# Fitting a minibinder to a DUF1772 protein

How can a small protein cover a surface that mixes oily side chains with polar and charged ones? Burying hydrocarbon is generally favourable, but a polar group stripped of water needs a new partner. That is the problem posed by a helical site on the target, a DUF1772-domain-containing protein from Dothideomycetes.

Target sequence: MTIVPLPQSITAATVTASFILVGNAITQSWMTIPTLIASFPPPSAGPAHTDRASLLGAQWALMHKVGNNFFRPISTLAIFGYAFGAYSAYQGGMKGDWRLFALSALCHVVNVVHSAVNLQPINARLDALGEAKDKGYAVEQARRWVECNKWRVVFPGVAGSLAVWQAFLVGM

Starting design, an 85-residue minibinder: SGSDADLSPEERQAKQDAVLSVLFELSAAFDGFLDGKDEVALLAILNEDSDDDVKEAIKEKGERVVEKYSAIFKAKFGELAKIIQ

Predicted starting complex, target first:
């Protein structure tokens, strides 16, 4: 027997991870990317546009690397943290409805799949800006990314909210 | 299951620890898979206008990523199934 119950500890850490991802997604879509593309020269501005687009590509590659090395591991850990919560609730080791913990895990699966299907193609295209013959797609792709990324607020937010409700509020 | 209901608190804790350990390894493997897929996707974009031989090599690289991680996932899910039984 431990002083700190393992299922509750893992669930608390996993909820924290969900809301870290919410905060990151909000910052990306409402602050970071809008800042990077603010006052972007139009394609008709010639060298001013192509130089700025090449810079955006280098900046995007750095942000993408940080996302892959730091934030995505948090998201994949959250899938399995909530799966563990569901397993623990199912076997009676934790209060709460195991199906809602499983739904929280599913929300993070959807979040990862959405990222891989809808954002990664845009990431690849923006990462390649320095190599591209035509860089005219830079701002349009960045704006599409911002809109797609707003869903990465929703899925972790729902996941974390369900788990807080089930693990810490139900049965009070 | 009924077999879990017979576990002592110590046995239940050990089983939970084992499950969590395998889940951690699965998470790390999933990240590795996604890294491999991202690398292949970037190569495909950068080589969109390349010769068919280059495009085929990139496709084969993607197939190797899938093969590698499929084997890892199979092994880890098998391990998990043994622990849960």
């Amino acid at each position: 027997m431990t002083i700190v119950p393992l299922p509750q500890s893992i669930t608390a850490a996993t909820v924290t991870a969900s809301f870290i991802l919410v905060g990151n997604a909000i910052t990306q879509s409402w602050m970071t990317i809008p800042t990077l593309i603010a006052s972007f020269p139009p394609p008709s501005a010639g060298p001013a546009h192509t130089d700025r687009a090449s810079l955006l590509g280098a900046q995007w590659a750095l942000m993408h690397k940080v996302g892959n090395n730091f934030f995505r591991p948090i998201s994949t850990l959250a899938i399995f943290g909530y799966a563990f919560g569901a397993y623990s609730a199912y076997q009676g080791g934790m209060k709460g409805d195991w199906r809602l913990f499983a739904l929280s895990a599913l929300c993070h699966v959807v979040n990862v799949v959405h990222s891989a299907v809808n954002l990664q193609p845009i990431n690849a295209r923006l990462d390649a800006l320095g190599e591209a013959k035509d860089k005219g797609y830079a701002v349009e792709q960045a704006r599409r990314w911002v809109e797609c990324n707003k869903w990465r607020v929703v899925f972790p937010g729902v996941a974390g909210s369900l788990a807080v409700w089930q693990a810490f509020l139900v049965g009070m | 299951s009924g077999s879990d209901a017979d576990l002592s608190p110590e046995e239940r804790q050990a089983k939970q620890d084992a499950v969590l350990s395998v889940l951690f390894e699965l998470s790390a493997a999933f990240d590795g898979f996604l890294d491999g897929k991202d690398e292949v996707a970037l190569l495909a974009i950068l080589n969109e206008d390349s010769d068919d031989d280059v495009k085929e090599a990139i496709k084969e690289k993607g197939e190797r990523v899938v093969e590698k991680y499929s084997a890892i996932f199979k092994a880890k899910f098998g391990e998990l199934a043994k622990i849960i039984q």

All structures and binding effects here are computed, not measured. Each variant is made from the best design so far and compared with it. Substitutions lie in the binder's first helix unless otherwise noted.

## 1. L23P+L34Y

Binder Leu23 rests against target Phe80 and Phe84, and binder Leu34 against target Arg72. Would L23P+L34Y be predicted to bind more weakly or more strongly than the start?

Far more weakly, and no reliable binding pose emerges. Proline, which lacks the backbone NH needed for helical hydrogen bonding, is the natural suspect, but this pair alone cannot assign blame.

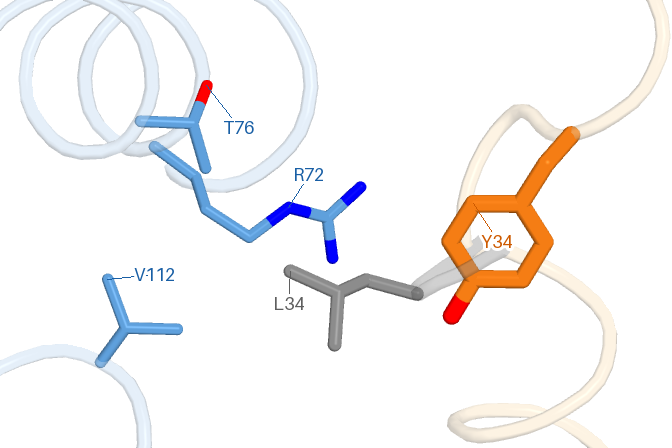
L34Y overlaid on the earlier pose, with the old side chain gray, the new one orange, and target Arg72, Thr76 and Val112 blue. In every panel, a dashed line is a polar contact in that particular model; only those that persist from model to model count as bonds in the text.

## 2. L23P

Here only binder Leu23, the neighbour of target Phe80 and Phe84, changes. How does L23P affect the predicted favourability of binding?

It falls sharply, again without a dependable pose. Proline probably distorts the helix while removing a hydrophobic contact. It suffices to explain the previous result, leaving the effect of L34Y unknown.

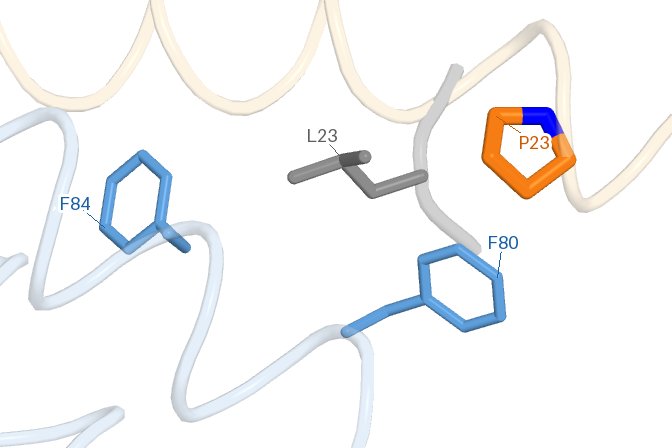
L23P overlaid on the earlier pose, beside target Phe80 and Phe84.

## 3. S27V

Binder Ser27 hydrogen-bonds to target Thr76 and the backbone of Leu77, and touches Leu77 and Phe80. Is S27V a favourable change?

No, it is predicted to be unfavourable. Valine touches the same target residues but has no hydroxyl, and the lost hydrogen bonds likely explain the cost. Binder Leu20 also loses contact with target Ile10, as does binder Asp31 with target Thr76.

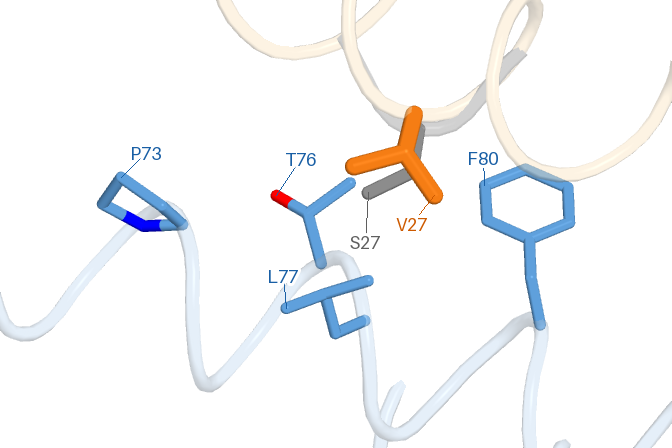
S27V among target Pro73, Thr76, Leu77 and Phe80.

## 4. D31V

Binder Asp31 makes a salt bridge and a backbone hydrogen bond with target Arg72, touches Pro73 and hydrogen-bonds to Thr76. Would D31V weaken or strengthen binding?

It is predicted to weaken it greatly, and the binder cannot be placed with confidence. Valine cannot pair with arginine's positive charge, a plausible cause, and its branching near the backbone suits helices poorly.

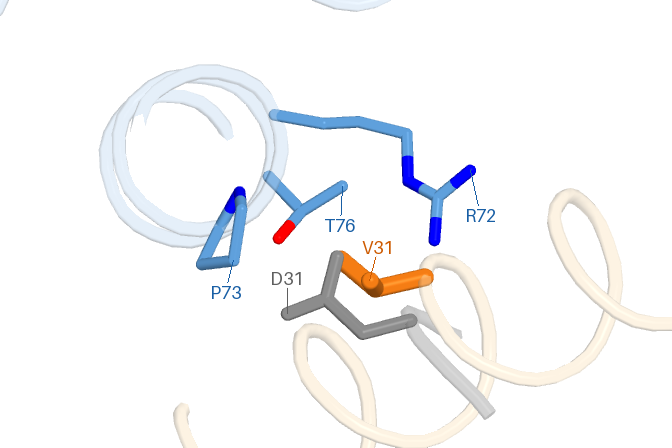
D31V overlaid on the earlier pose, near target Arg72, Pro73 and Thr76.

## 5. R12M+L34N

Binder Arg12 has no consistent target contact, while binder Leu34 leans on target Arg72. What does R12M+L34N do to the computed favourability of binding?

It stays about the same, and the pair is not kept. Met12 grazes target Gln91, and Asn34 still meets Arg72. Binder Phe30, Asp31 and Asp38 lose their packing against target Ile79, Thr76 and Gln120, respectively. Neither that packing nor leucine at position 34 seems essential here.

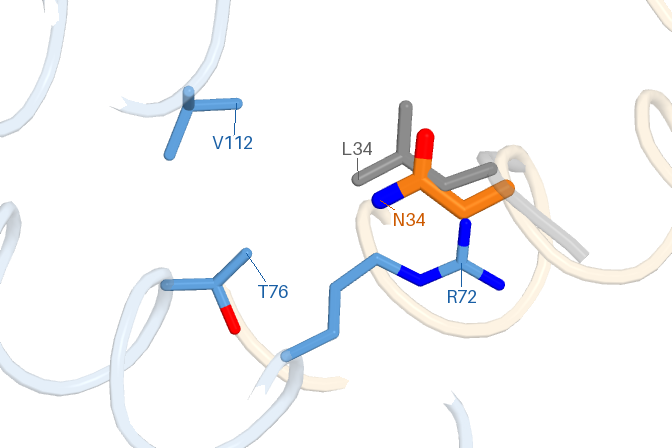
L34N with target Arg72, Thr76 and Val112.

## 6. L20V+F24V

Binder Leu20 nestles among target Leu6, Ile10 and Phe84, and binder Phe24 covers target Leu77. Would L20V+F24V bind more weakly or more strongly?

Probably neither: the prediction is roughly equal, so the starting design stays. Val20 retains Ile10 and Phe84, Val24 has no lasting contact, and binder Asp4 now reaches target Gln91. These positions appear to tolerate smaller hydrophobic side chains.

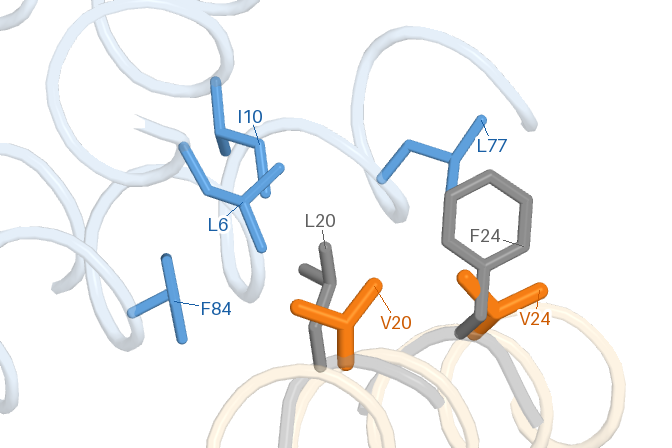
L20V+F24V with target Leu6, Ile10, Leu77 and Phe84.

## 7. L26Q

Binder Leu26 lies against target Phe80. How does the predicted favourability of binding respond to L26Q?

It drops steeply, leaving no trustworthy pose. Glutamine is comfortable in helices, so the likelier problem is a polar amide where the aromatic ring had a hydrocarbon partner.

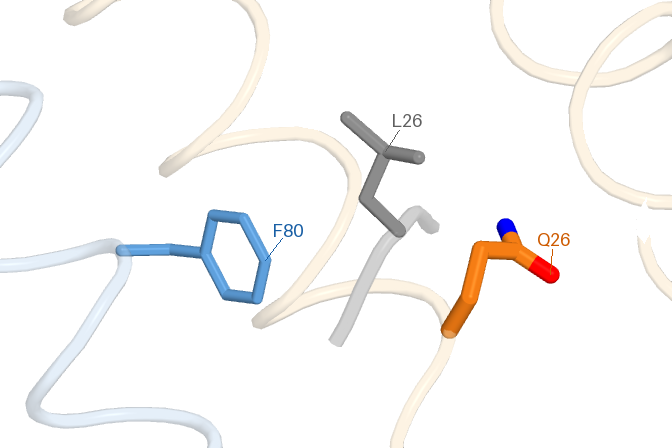
L26Q overlaid on the earlier pose, beside target Phe80.

## 8. Q13W+D35T

Binder Gln13 only brushes target Leu6, while binder Asp35 forms a salt bridge with target Arg72. Does Q13W+D35T favour binding?

No, it is computed to be strongly unfavourable, and the binder's placement is uncertain. Losing the charge pair may be responsible, or tryptophan may be too bulky. The two effects cannot be separated.

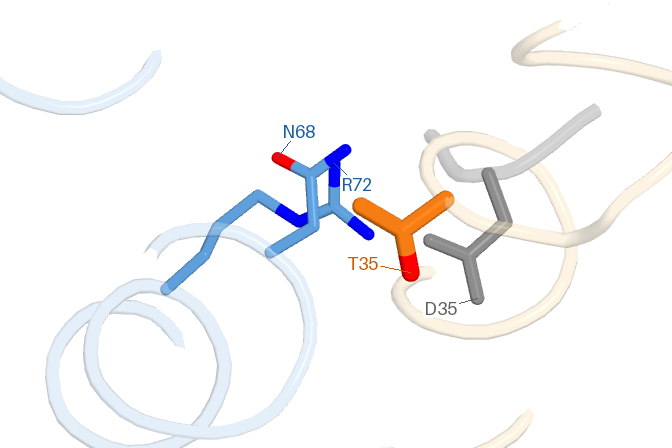
D35T overlaid on the earlier pose, near target Asn68 and Arg72.

## 9. V19M

Binder Val19 touches target Phe84 and Tyr87. Would V19M make binding weaker or stronger?

Stronger, the prediction says, and this variant becomes the best design so far. Met19 contacts Tyr87 but not Phe84, and binder Asp4 gains contact with target Tyr87 and Gln91. Methionine's flexible chain may fit the tyrosine ring better, and it favours a helix more than valine does.

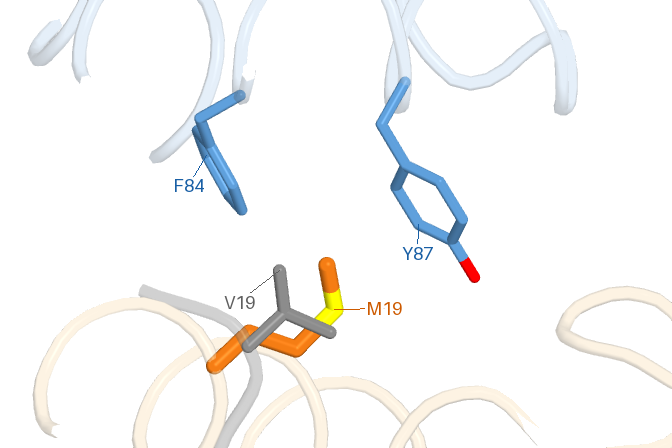
V19M beside target Phe84 and Tyr87.

## 10. D4N

Asp4, in a binder loop, now hydrogen-bonds to target Tyr87 and touches both it and Gln91. How does D4N affect the modelled favourability of binding?

It goes down, so Asp4 stays. Asn4 keeps only the Gln91 contact. The two side chains are similar in size, which suggests that the charged carboxylate is the better acceptor for the tyrosine hydroxyl.

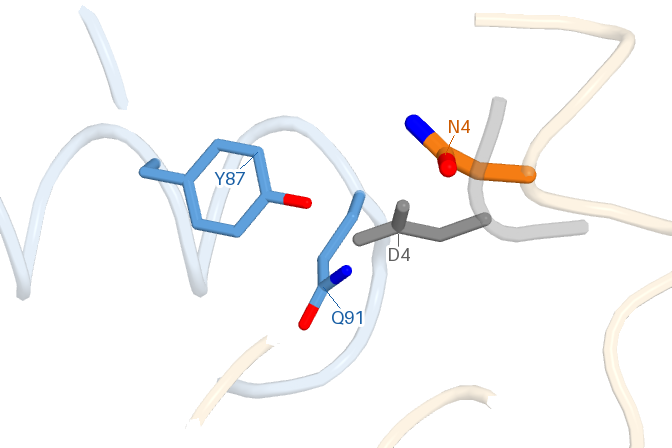
D4N with target Tyr87 and Gln91, the old binder overlaid on the new pose.

## 11. S27F+D31V

Binder Ser27 hydrogen-bonds to target Thr76 and the Leu77 backbone, while binder Asp31 engages target Arg72, Pro73 and Thr76. Is S27F+D31V a helpful change?

No, predicted binding is far worse, with no credible pose. Phenylalanine may crowd the serine's space, but D31V alone was very damaging in the starting design, so the share due to S27F is unknown.

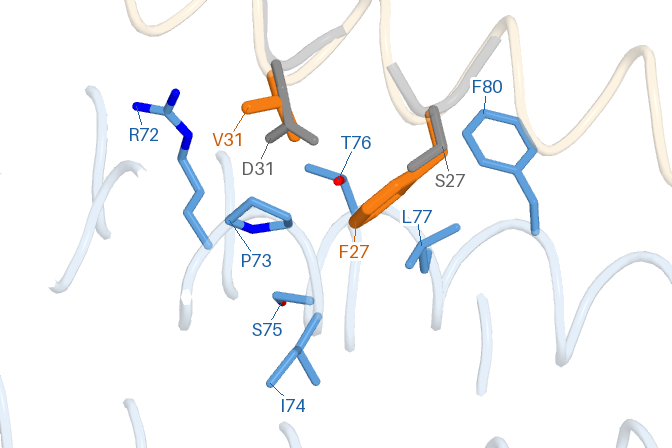
S27F+D31V overlaid on the earlier pose, with target residues including Arg72, Thr76, Leu77 and Phe80.

## 12. K15L+Q16Y

Binder Lys15 makes glancing contact with target Tyr87, and binder Gln16 sits against target Phe84. Would K15L+Q16Y bind more weakly or more strongly than the best design so far?

Far more weakly, by prediction, and the complex has no reliable arrangement. Tyrosine may be too large, or losing lysine may matter, but the contacts do not settle it.

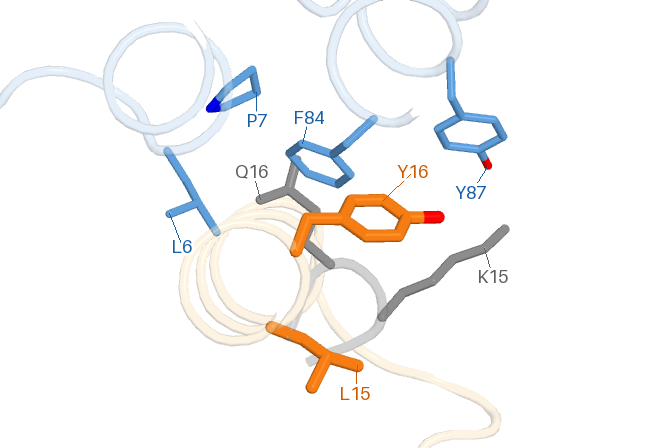
K15L+Q16Y overlaid on the earlier pose, near target Leu6, Pro7, Phe84 and Tyr87.

## 13. L23H+D38T

Binder Leu23 meets target Phe80 and Phe84. Binder Asp38 hydrogen-bonds to target Asn68, pairs with Arg72 and touches Gln120. What happens to the predicted favourability of binding with L23H+D38T?

It falls a long way, and no pose can be trusted. Histidine brings polarity to an oily patch, while threonine removes a charge near arginine. Either or both could be responsible.

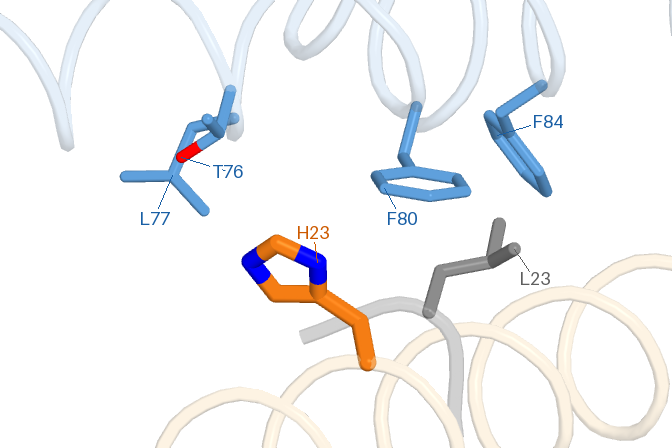
L23H overlaid on the earlier pose, among target Thr76, Leu77, Phe80 and Phe84.

## 14. D31V

With Met19 in place, binder Asp31 still pairs with target Arg72 and contacts Pro73 and Thr76. Is D31V favourable in this setting?

No, it is again predicted to be highly unfavourable, with the binder's position unresolved. Met19 apparently cannot make up for losing the aspartate.

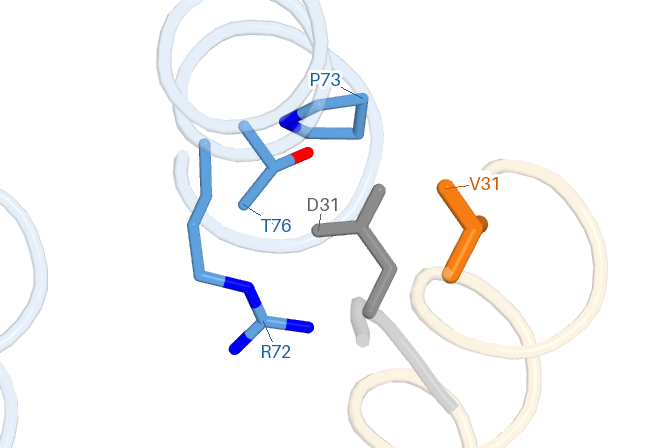
D31V overlaid on the earlier pose, beside target Arg72, Pro73 and Thr76.

## 15. D17M+I45V

Binder Asp17 scarcely reaches target Leu6, and binder Ile45 rests on target Ala124. Would D17M+I45V weaken or strengthen binding?

It is predicted to strengthen it, and both substitutions are kept. Met17 settles against Leu6, and Val45 touches target Ala124 and Arg125. Binder Ser27 adds a backbone hydrogen bond to target Thr76, while binder Leu34 and Asp35 gain packing against target Val112 and Arg72, respectively. Methionine plausibly suits the oily Leu6 better than aspartate does, but neither substitution is tested alone.

Binder Asp31 loses its hold on Thr76 despite the improvement, suggesting that its salt bridge is the more important role.

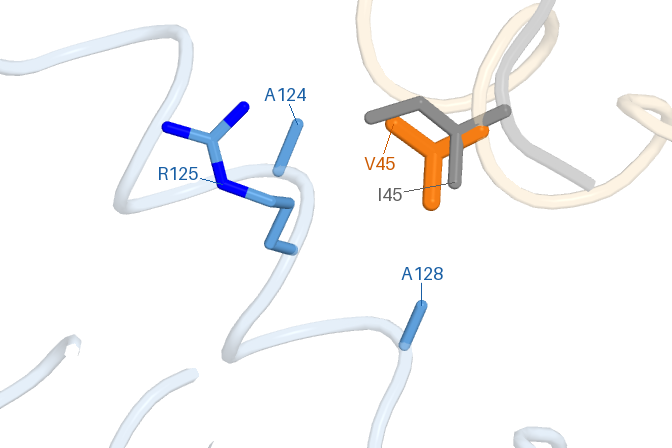
I45V with target Ala124, Arg125 and Ala128.

## What this target wants from a binder

The best design overall carries D17M+V19M+I45V. It is predicted to bind far better than the start, with a confidently modelled interface.

Final sequence: SGSDADLSPEERQAKQMAMLSVLFELSAAFDGFLDGKDEVALLAVLNEDSDDDVKEAIKEKGERVVEKYSAIFKAKFGELAKIIQ

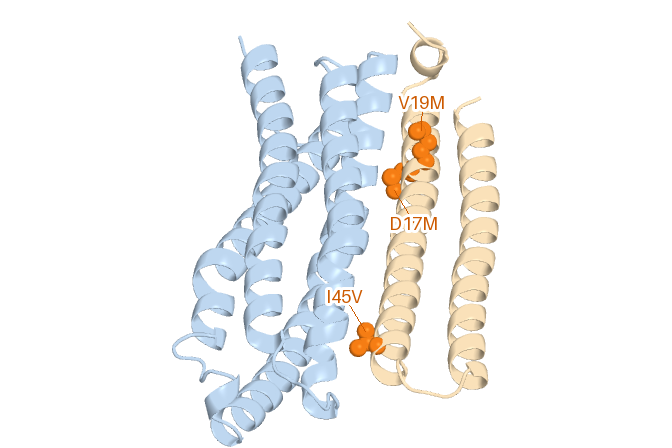
The final complex, with the target pale blue, the binder pale orange, and the side chains changed by D17M+V19M+I45V as orange spheres.

The predictions favour an unbroken helix with hydrophobic side chains facing the target's aromatic rings: binder Leu23 and Leu26 at target Phe80, Leu23 also at Phe84, and Met19 at Tyr87. They favour binder Met17 and Val45 as a pair, and tolerate valines at 20 and 24 together, or Asn34 alongside Met12.

They also favour specific polar partners: the small hydroxyl of binder Ser27 at target Thr76 and Leu77, and the carboxylates of binder Asp31 and Asp4 at target Arg72 and Tyr87, respectively. Binder Lys15, Gln16, Asp35 and Asp38 are prudent to keep, although the evidence comes only from paired substitutions. In the final model, Lys15 hydrogen-bonds to target Tyr87, Gln16 touches target Pro7 and Phe84, Asp35 pairs with target Arg72, and Asp38 hydrogen-bonds to target His64 and Asn68.

The predictions argue against proline at binder position 23, a polar amide at 26, valine at 27 or 31, and asparagine at 4.